# Mutating a minibinder against PilZ

The target is the pilus assembly protein PilZ from Bacillaceae: MLNVGDVLILEDIDAKEVKRYKSKIVEIRNEELYIDYPFDEATGKTSFLLNDQKLKAYIVTKEQNVFTFYTSIIGRKKIEIPVIIMSFPGNDSLEKAQRRRYVRVPSIVDVAVHPLFDDFKPFTTTSLDISAGGIAILAPQENDFIIGKTIVLWLVLPFEGETHRYVKTKAHIIRVNSQVVEGKQRVSLEFDGLTPIQRQDLIQFSFDQQLKHRRKGMKN

The starting binder is: MDLEEFMKFVLKDVKASINEIANESDKGKKLKMIAEFKEKLKRFKKIALDLLKKEYDEGEMTKEDFEAFKQLIHEYFDVMGERALIIEEQQ

Modelled complex:
Amino acid sequence: MLNVGDVLILEDIDAKEVKRYKSKIVEIRNEELYIDYPFDEATGKTSFLLNDQKLKAYIVTKEQNVFTFYTSIIGRKKIEIPVIIMSFPGNDSLEKAQRRRYVRVPSIVDVAVHPLFDDFKPFTTTSLDISAGGIAILAPQENDFIIGKTIVLWLVLPFEGETHRYVKTKAHIIRVNSQVVEGKQRVSLEFDGLTPIQRQDLIQFSFDQQLKHRRKGMKN
Amino acid sequence: MDLEEFMKFVLKDVKASINEIANESDKGKKLKMIAEFKEKLKRFKKIALDLLKKEYDEGEMTKEDFEAFKQLIHEYFDVMGERALIIEEQQ
């Protein structure tokens, strides 16, 4: 799975702003990885990460597969070259990564929400934003949606000059806003298992929506 | 030729290209069409990013819009490139 010389992208999960660093695997041990000192892709300068700093690692294999795992900096060592030591939770902990985060665009989309396990009454609602990876909707407070819950969504995507396109997908809750307005809460979801055609439709819809919003913000 | 006009053309042209490839029955010709499609996607992406940069530098959009469009352009062409690979593997 992992090989010496594989490229690592490291992302600080506790940072206020997304920061990414690039490195390579120097040596693989049972529960540890030795890596080159990482550098900031944006500036091209070496970066010194702190011990116990929590990171999400992305490995790009020679077969163009991307895998991810969570790790932390254990320490530093000088062998033939200076290296950073990271925890490695083993091959069984590698998850195939989604390759990118998707831009969320403010958009009002009709959504039908169905239970996966008959534990609430189906309802209809609208979105607050949408992306190729997820959606935010208004949900009744009474449903007591919690992070990690899986539900079934039907999305109605209007395209200019076309009939509507529909996306049926599972999604899980990643955030529930505590603020309640008129008995409803903002609930953010991540889509699970979109087909390539469904993701294409969502990407196209997101671009069309961003184009519509462009003129609203123009001042000069 | 601004970004919006170019991307409307791209969306239309890519859809037509995928349909033409899907309707081609000759395997050899189909593979050649796929290769040409991949090269066209690269050219379209470069043009789109150049137009986006120009419009931003000329003050025609906010920084927020620039970053959103930049990421959406990357997302679109990455997804279309993946679609081309799936079609090619089915041959």

All structures and outcomes here are computed predictions, not assay measurements.

## Thr62→Tyr + Glu75→Val

Does this pair make the design a weaker binder? No, predicted binding is essentially unchanged, and the start remains the current lead. In binder helix 3, Val75 keeps glutamate's packing against target Tyr102 and Ile203 and adds Arg100, but cannot hydrogen-bond to the target's Val103 backbone. Tyr62, in a binder loop, only grazes target Gly217.

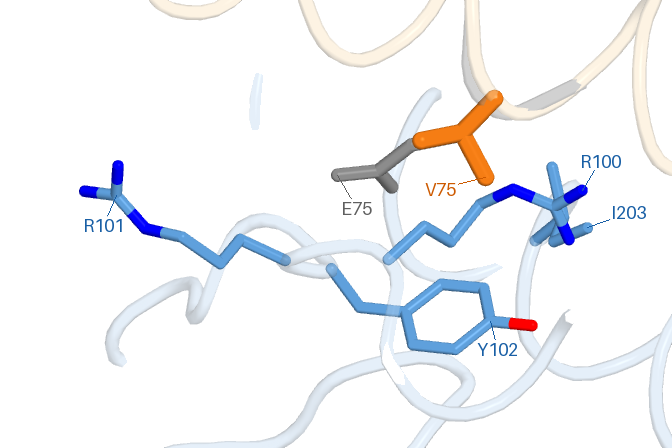
Glu75→Val, with the old side chain gray, the new one orange, and target Arg100, Arg101, Tyr102 and Ile203 blue. In every panel, a dashed line is a polar contact in that particular model; the discussion ignores those that don't recur across predictions.

## Glu55→Tyr + Thr62→Leu + Phe69→Glu + Glu75→Tyr

What is the predicted effect on binding? Strongly negative. The variant cannot be placed reliably. It gives up binder Glu55's salt bridge to target Arg214 and puts a charge where binder Phe69 lay against target Phe207 and Leu211, both plausible costs.

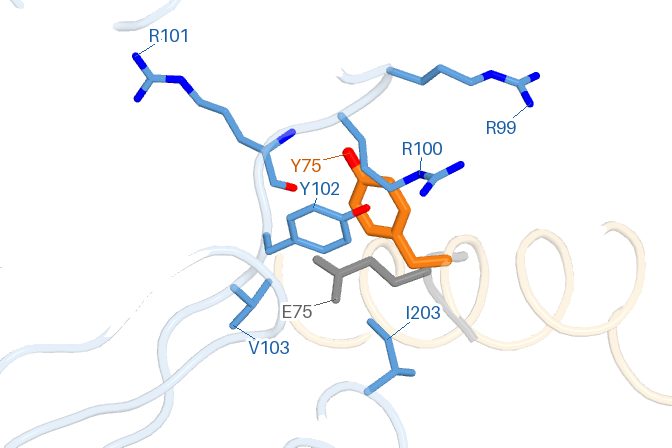
Glu75→Tyr, overlaid near target Tyr102, Val103 and Ile203.

## Glu55→Ile + Glu75→Leu

Would this variant bind more weakly than the current lead, or more strongly? Far more weakly, the prediction says. No dependable binding arrangement emerges, but these hydrocarbon side chains cannot reproduce the glutamates' polar bonds to target Arg214 and Val103.

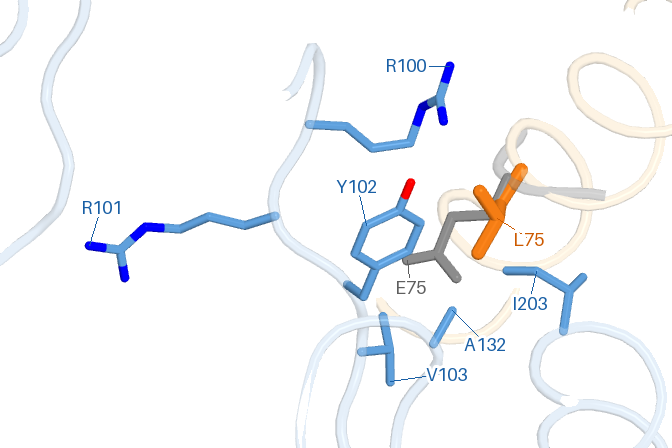
Glu75→Leu, overlaid near target Tyr102, Val103 and Ile203.

## Glu60→Leu + Met61→Leu + Asp65→Glu + Gln71→Ile

Do these mutations strengthen binding? No, predicted binding gets weaker. In the lead, binder Glu60 and Met61 skim target Arg214, Asp65 hydrogen-bonds to target Gln210, and Gln71 rests on target Val103. The variant's placement is uncertain, leaving the cause open.

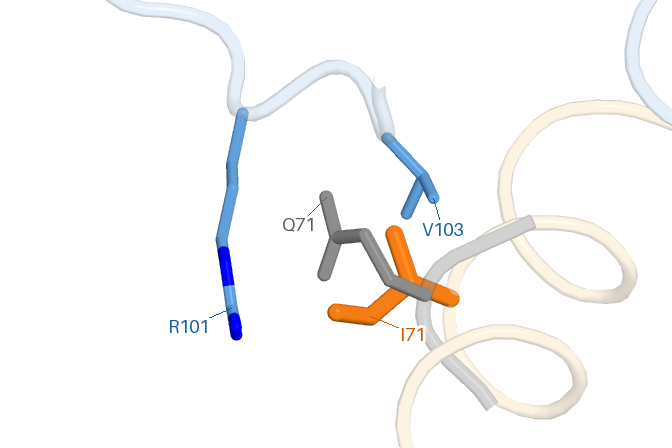
Gln71→Ile beside target Arg101 and Val103.

## Gln71→Phe + Leu72→Trp

Should this variant count as a downgrade? Yes, a large predicted one. Binder Gln71 touches target Val103, while Leu72 nestles among target Val103, Ser206, Phe207 and Gln210. Two aromatic side chains may crowd this spot, though no trustworthy modelled complex confirms it.

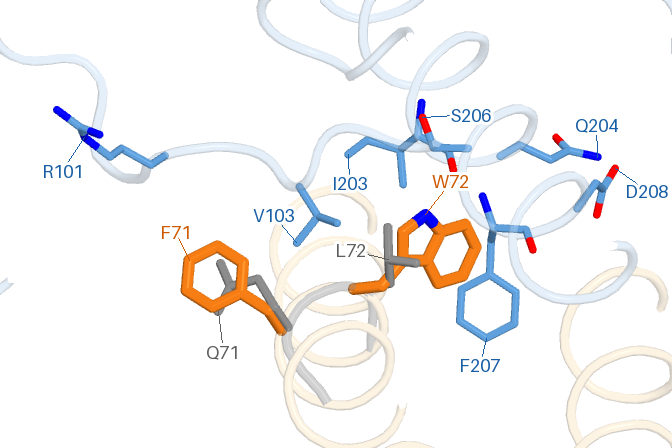
Gln71→Phe + Leu72→Trp, overlaid near target Val103, Ser206 and Phe207.

## Ala68→Pro + Phe69→Met

Does this pair make a weaker binder? No, a stronger one in the prediction, and it becomes the current lead. Binder Met69 covers target Phe207, Gln210 and Leu211 as phenylalanine did, and Pro68 is as peripheral as alanine. Binder Glu75 gains packing against target Val103, but Asp65 loses its bond to target Gln210, so the contacts offer no clear explanation.

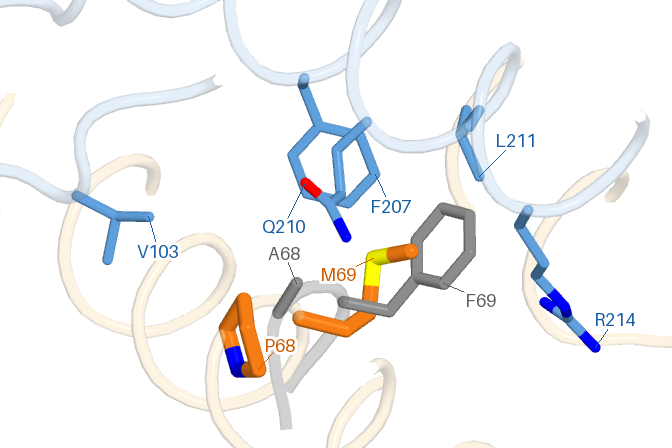
Ala68→Pro + Phe69→Met beside target Phe207, Gln210 and Leu211.

## Glu60→Leu + Pro68→Ala

What is the predicted effect? Neutral, so the lead stands. Binder position 60 trades a glancing contact with target Arg214 for one with Met218, and Ala68 only brushes target Gln210. Proline seems dispensable, unless the leucine masks its loss.

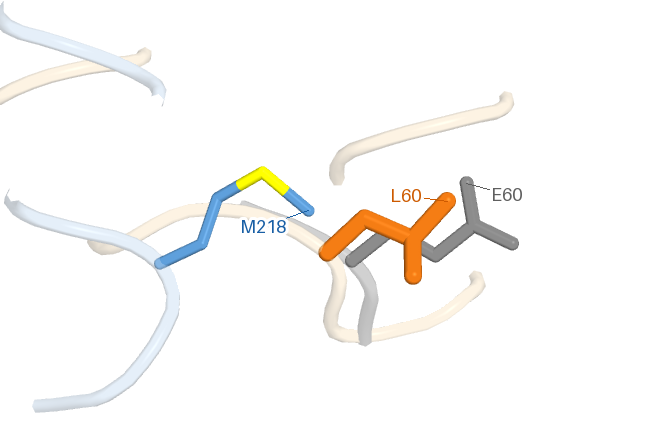
Glu60→Leu beside target Met218.

## Glu75→Ile

Would this variant bind more weakly or more strongly? More weakly, by prediction. Binder Ile75 still lies against target Tyr102 and Ile203 but loses both packing and the backbone hydrogen bond at Val103. This lone mutation suggests the bond is useful, although valine's tolerance in the first step argues that it is not essential.

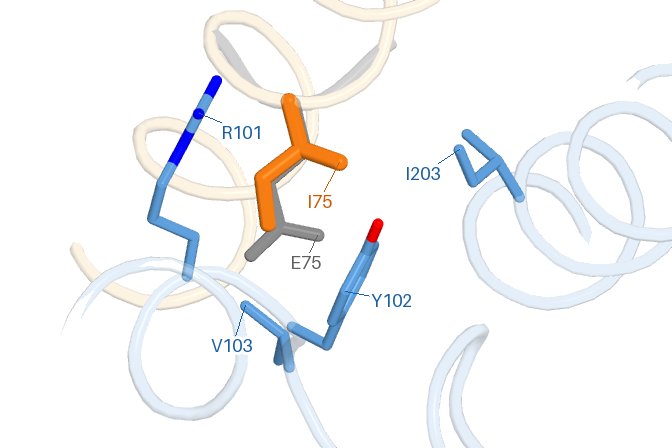
Glu75→Ile beside target Tyr102, Val103 and Ile203.

## Met7→Gln + Glu75→Ala

Does this pair strengthen binding? No, computed binding weakens. In binder helix 1, Gln7 keeps methionine's contact with target Phe207. Ala75, short and nonpolar, loses the hydrogen bond and scarcely reaches target Arg101 and Ile203, and the binder shifts. Either mutation could contribute.

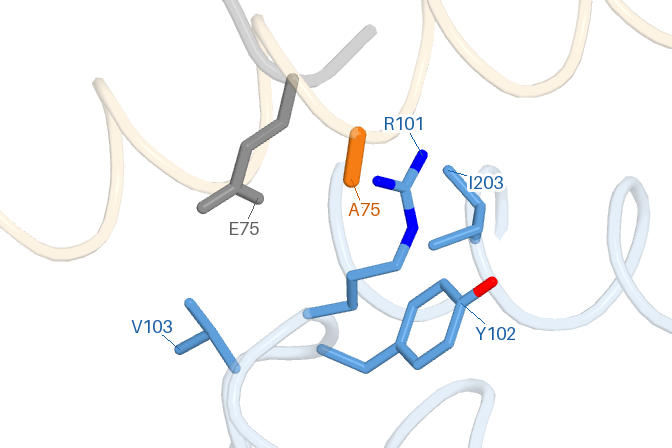
Glu75→Ala beside target Arg101, Val103 and Ile203.

## Met7→Leu + Met61→Trp

Is this a downgrade from the current lead? No, it is predicted to be a lateral move and is not kept. Binder Leu7 meets target Phe207 and Trp61 meets target Arg214, just as the methionines did, suggesting some latitude in hydrophobic shape.

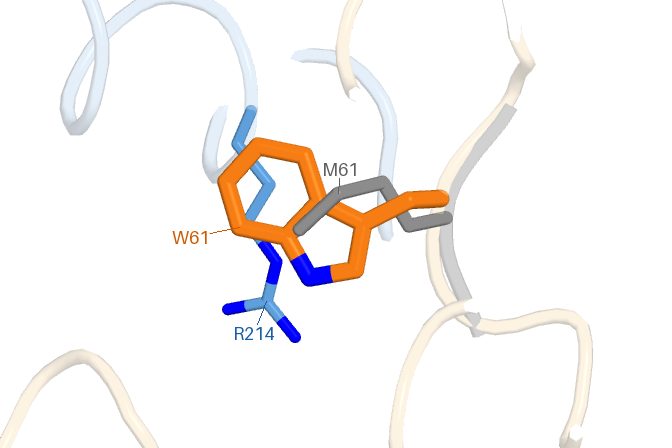
Met61→Trp beside target Arg214.

## Lys15→Gln

Does this mutation weaken the binder? No, predicted binding is stronger, and Gln15 joins the lead. Lysine in binder helix 1 held a positive charge near target Arg165, whereas neutral glutamine hydrogen-bonds to target Gln200. Relief of repulsion, the new bond, or both probably explain the gain.

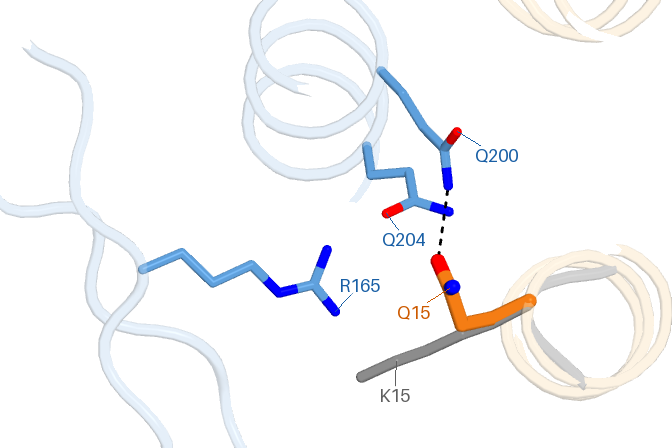
Lys15→Gln beside target Arg165, Gln200 and Gln204.

## Leu11→Phe + Glu60→Gln

What effect is expected on binding? A positive one, and both mutations carry forward. Binder Phe11 retains leucine's contact with target Gln204 and also reaches Phe207, while binder position 60 stays at the fringe. Added aromatic packing is the likelier cause, though this step does not isolate it.

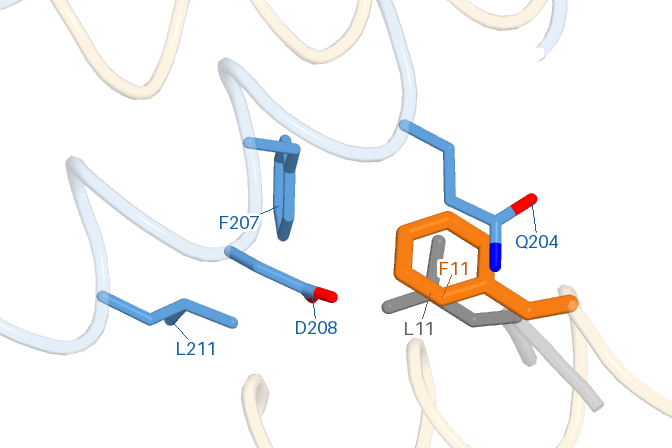
Leu11→Phe beside target Gln204 and Phe207.

## Gln60→Lys + Glu75→Gln + Glu89→Val

Would this trio bind more weakly than the lead, or more strongly? More strongly, as modelled, making it the current lead. Binder Gln75 hydrogen-bonds to the target backbone at Arg101 as well as Val103; unlike charged glutamate, its amide can both donate and accept.

Binder Val89 gives up a salt bridge to target Lys22, keeps contact with target Val60 and adds Val7, a hydrophobic match. Binder Lys60 only grazes target Met218. The credit cannot be divided among the three.

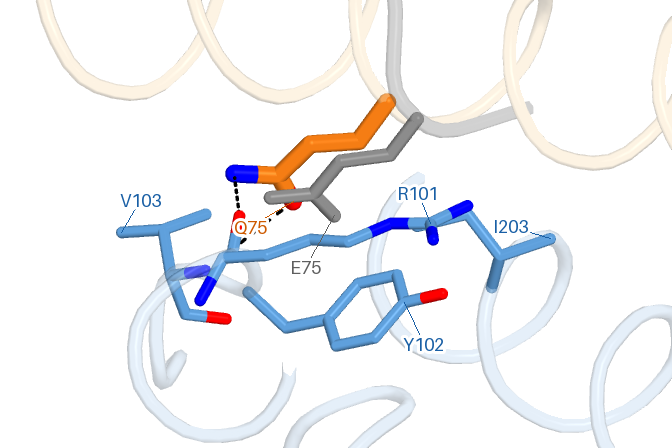
Glu75→Gln beside target Arg101, Tyr102 and Val103.

## Phe11→Tyr + Lys38→His

Does this pair strengthen binding? No, predicted binding stays about the same, and neither is kept. Binder Tyr11 gains a hydrogen bond to target Asp208 but leaves Phe207. In binder helix 2, His38 rests against target Arg20, replacing a like-charge pairing. Gains and losses may cancel.

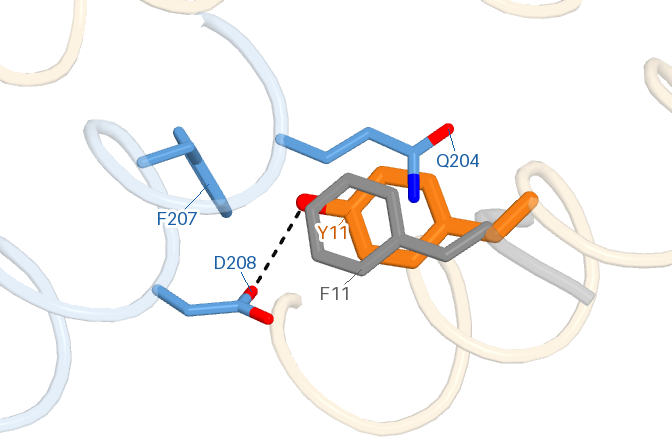
Phe11→Tyr beside target Gln204, Phe207 and Asp208.

## Leu72→Tyr + Asp78→Trp + Val79→Tyr + Arg83→Trp

Should we consider this a downgrade? Yes, the predicted drop is large. Binder Tyr72 and Tyr79 keep their predecessors' partners, and Trp78 newly reaches target Arg101. However, binder position 83 loses its hydrogen bond to target Gln200, as does Gln75 to target Val103. The added bulk along helix 3 may disturb these polar contacts.

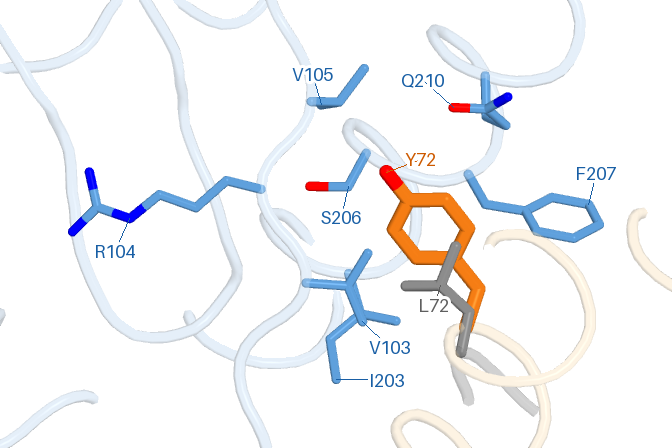
Leu72→Tyr beside target Val103, Ser206, Phe207 and Gln210.

## Gln15→Thr + Lys38→Arg + Met69→Phe + Gln91→Ile

Do these mutations make a weaker binder? No, a stronger one is predicted, and all four enter the lead. Binder Phe69 keeps methionine's partners and extends to target Arg214. Thr15 preserves the bond to target Gln200, Arg38 remains a positive charge near target Arg20, and Ile91 brushes target Lys22. Since both directions of the swap at position 69 accompany gains, neither side chain is established as superior.

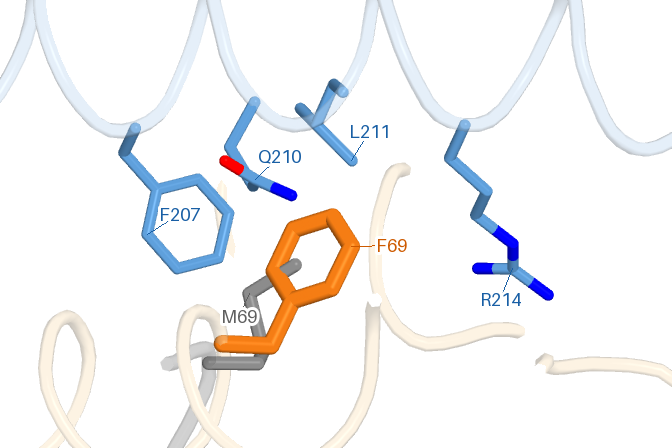
Met69→Phe beside target Phe207, Gln210, Leu211 and Arg214.

## Asp57→Glu

What is the predicted effect? Neutral, so aspartate stays. Neither side chain makes a lasting target contact from this spot in binder helix 2, and the charge is unchanged.

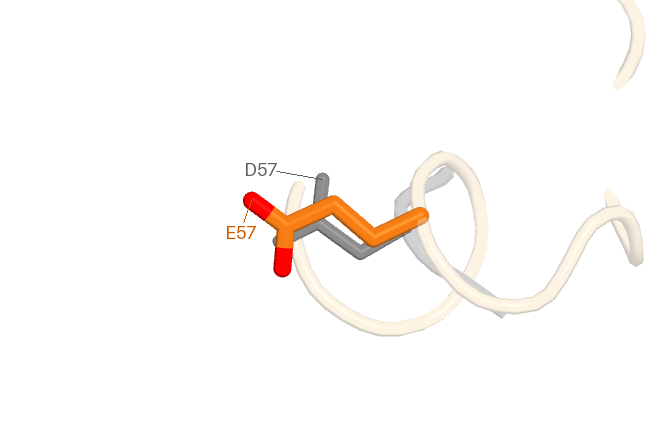
Asp57→Glu, with no target residue near enough to draw.

## What PilZ wants from a binder

The best-ranked design, predicted to be far better than the start, comes from the sixteenth step: MDLEEFMKFVFKDVTASINEIANESDKGKKLKMIAEFREKLKRFKKIALDLLKKEYDEGKMTKEDFEPFKQLIHQYFDVMGERALIIEVQI

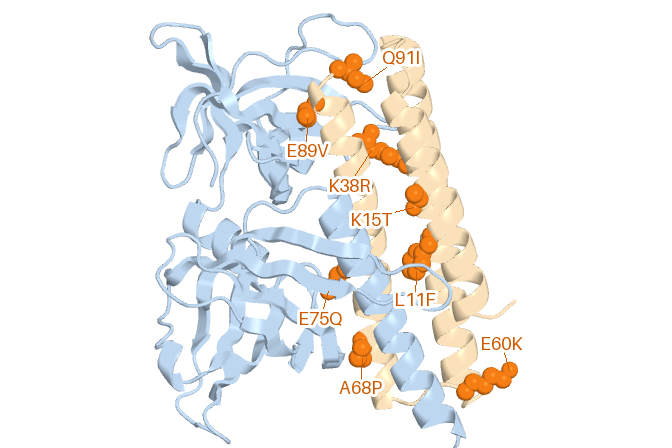
The final complex, with the target pale blue, the binder pale orange, and side chains differing from the start as orange spheres.

The predictions favor hydrophobic cover for the target helix bearing Ile203, Phe207 and Leu211. Binder helix 3 supplies most of it through phenylalanine or methionine at 69, Leu72, Tyr76 and Val79, helped by Met7 and Phe11 from helix 1. Farther along, binder Leu85, Ile86 and Val89 cover the target strands around Val7, Ile9, Val60 and Val66.

Around this core, the favored designs place polar partners: glutamine at 75 for the target's Arg101 and Val103 backbone, a neutral hydrogen-bonding residue at 15 and arginine at 83 for target Gln200, and glutamate at 55 for target Arg214.

The predictions discourage lysine at 15 and isoleucine at 75. With less certainty, because the mutations come in groups, they also argue against a charge at 69, hydrophobic replacements at 55, and several large aromatics added together along helix 3.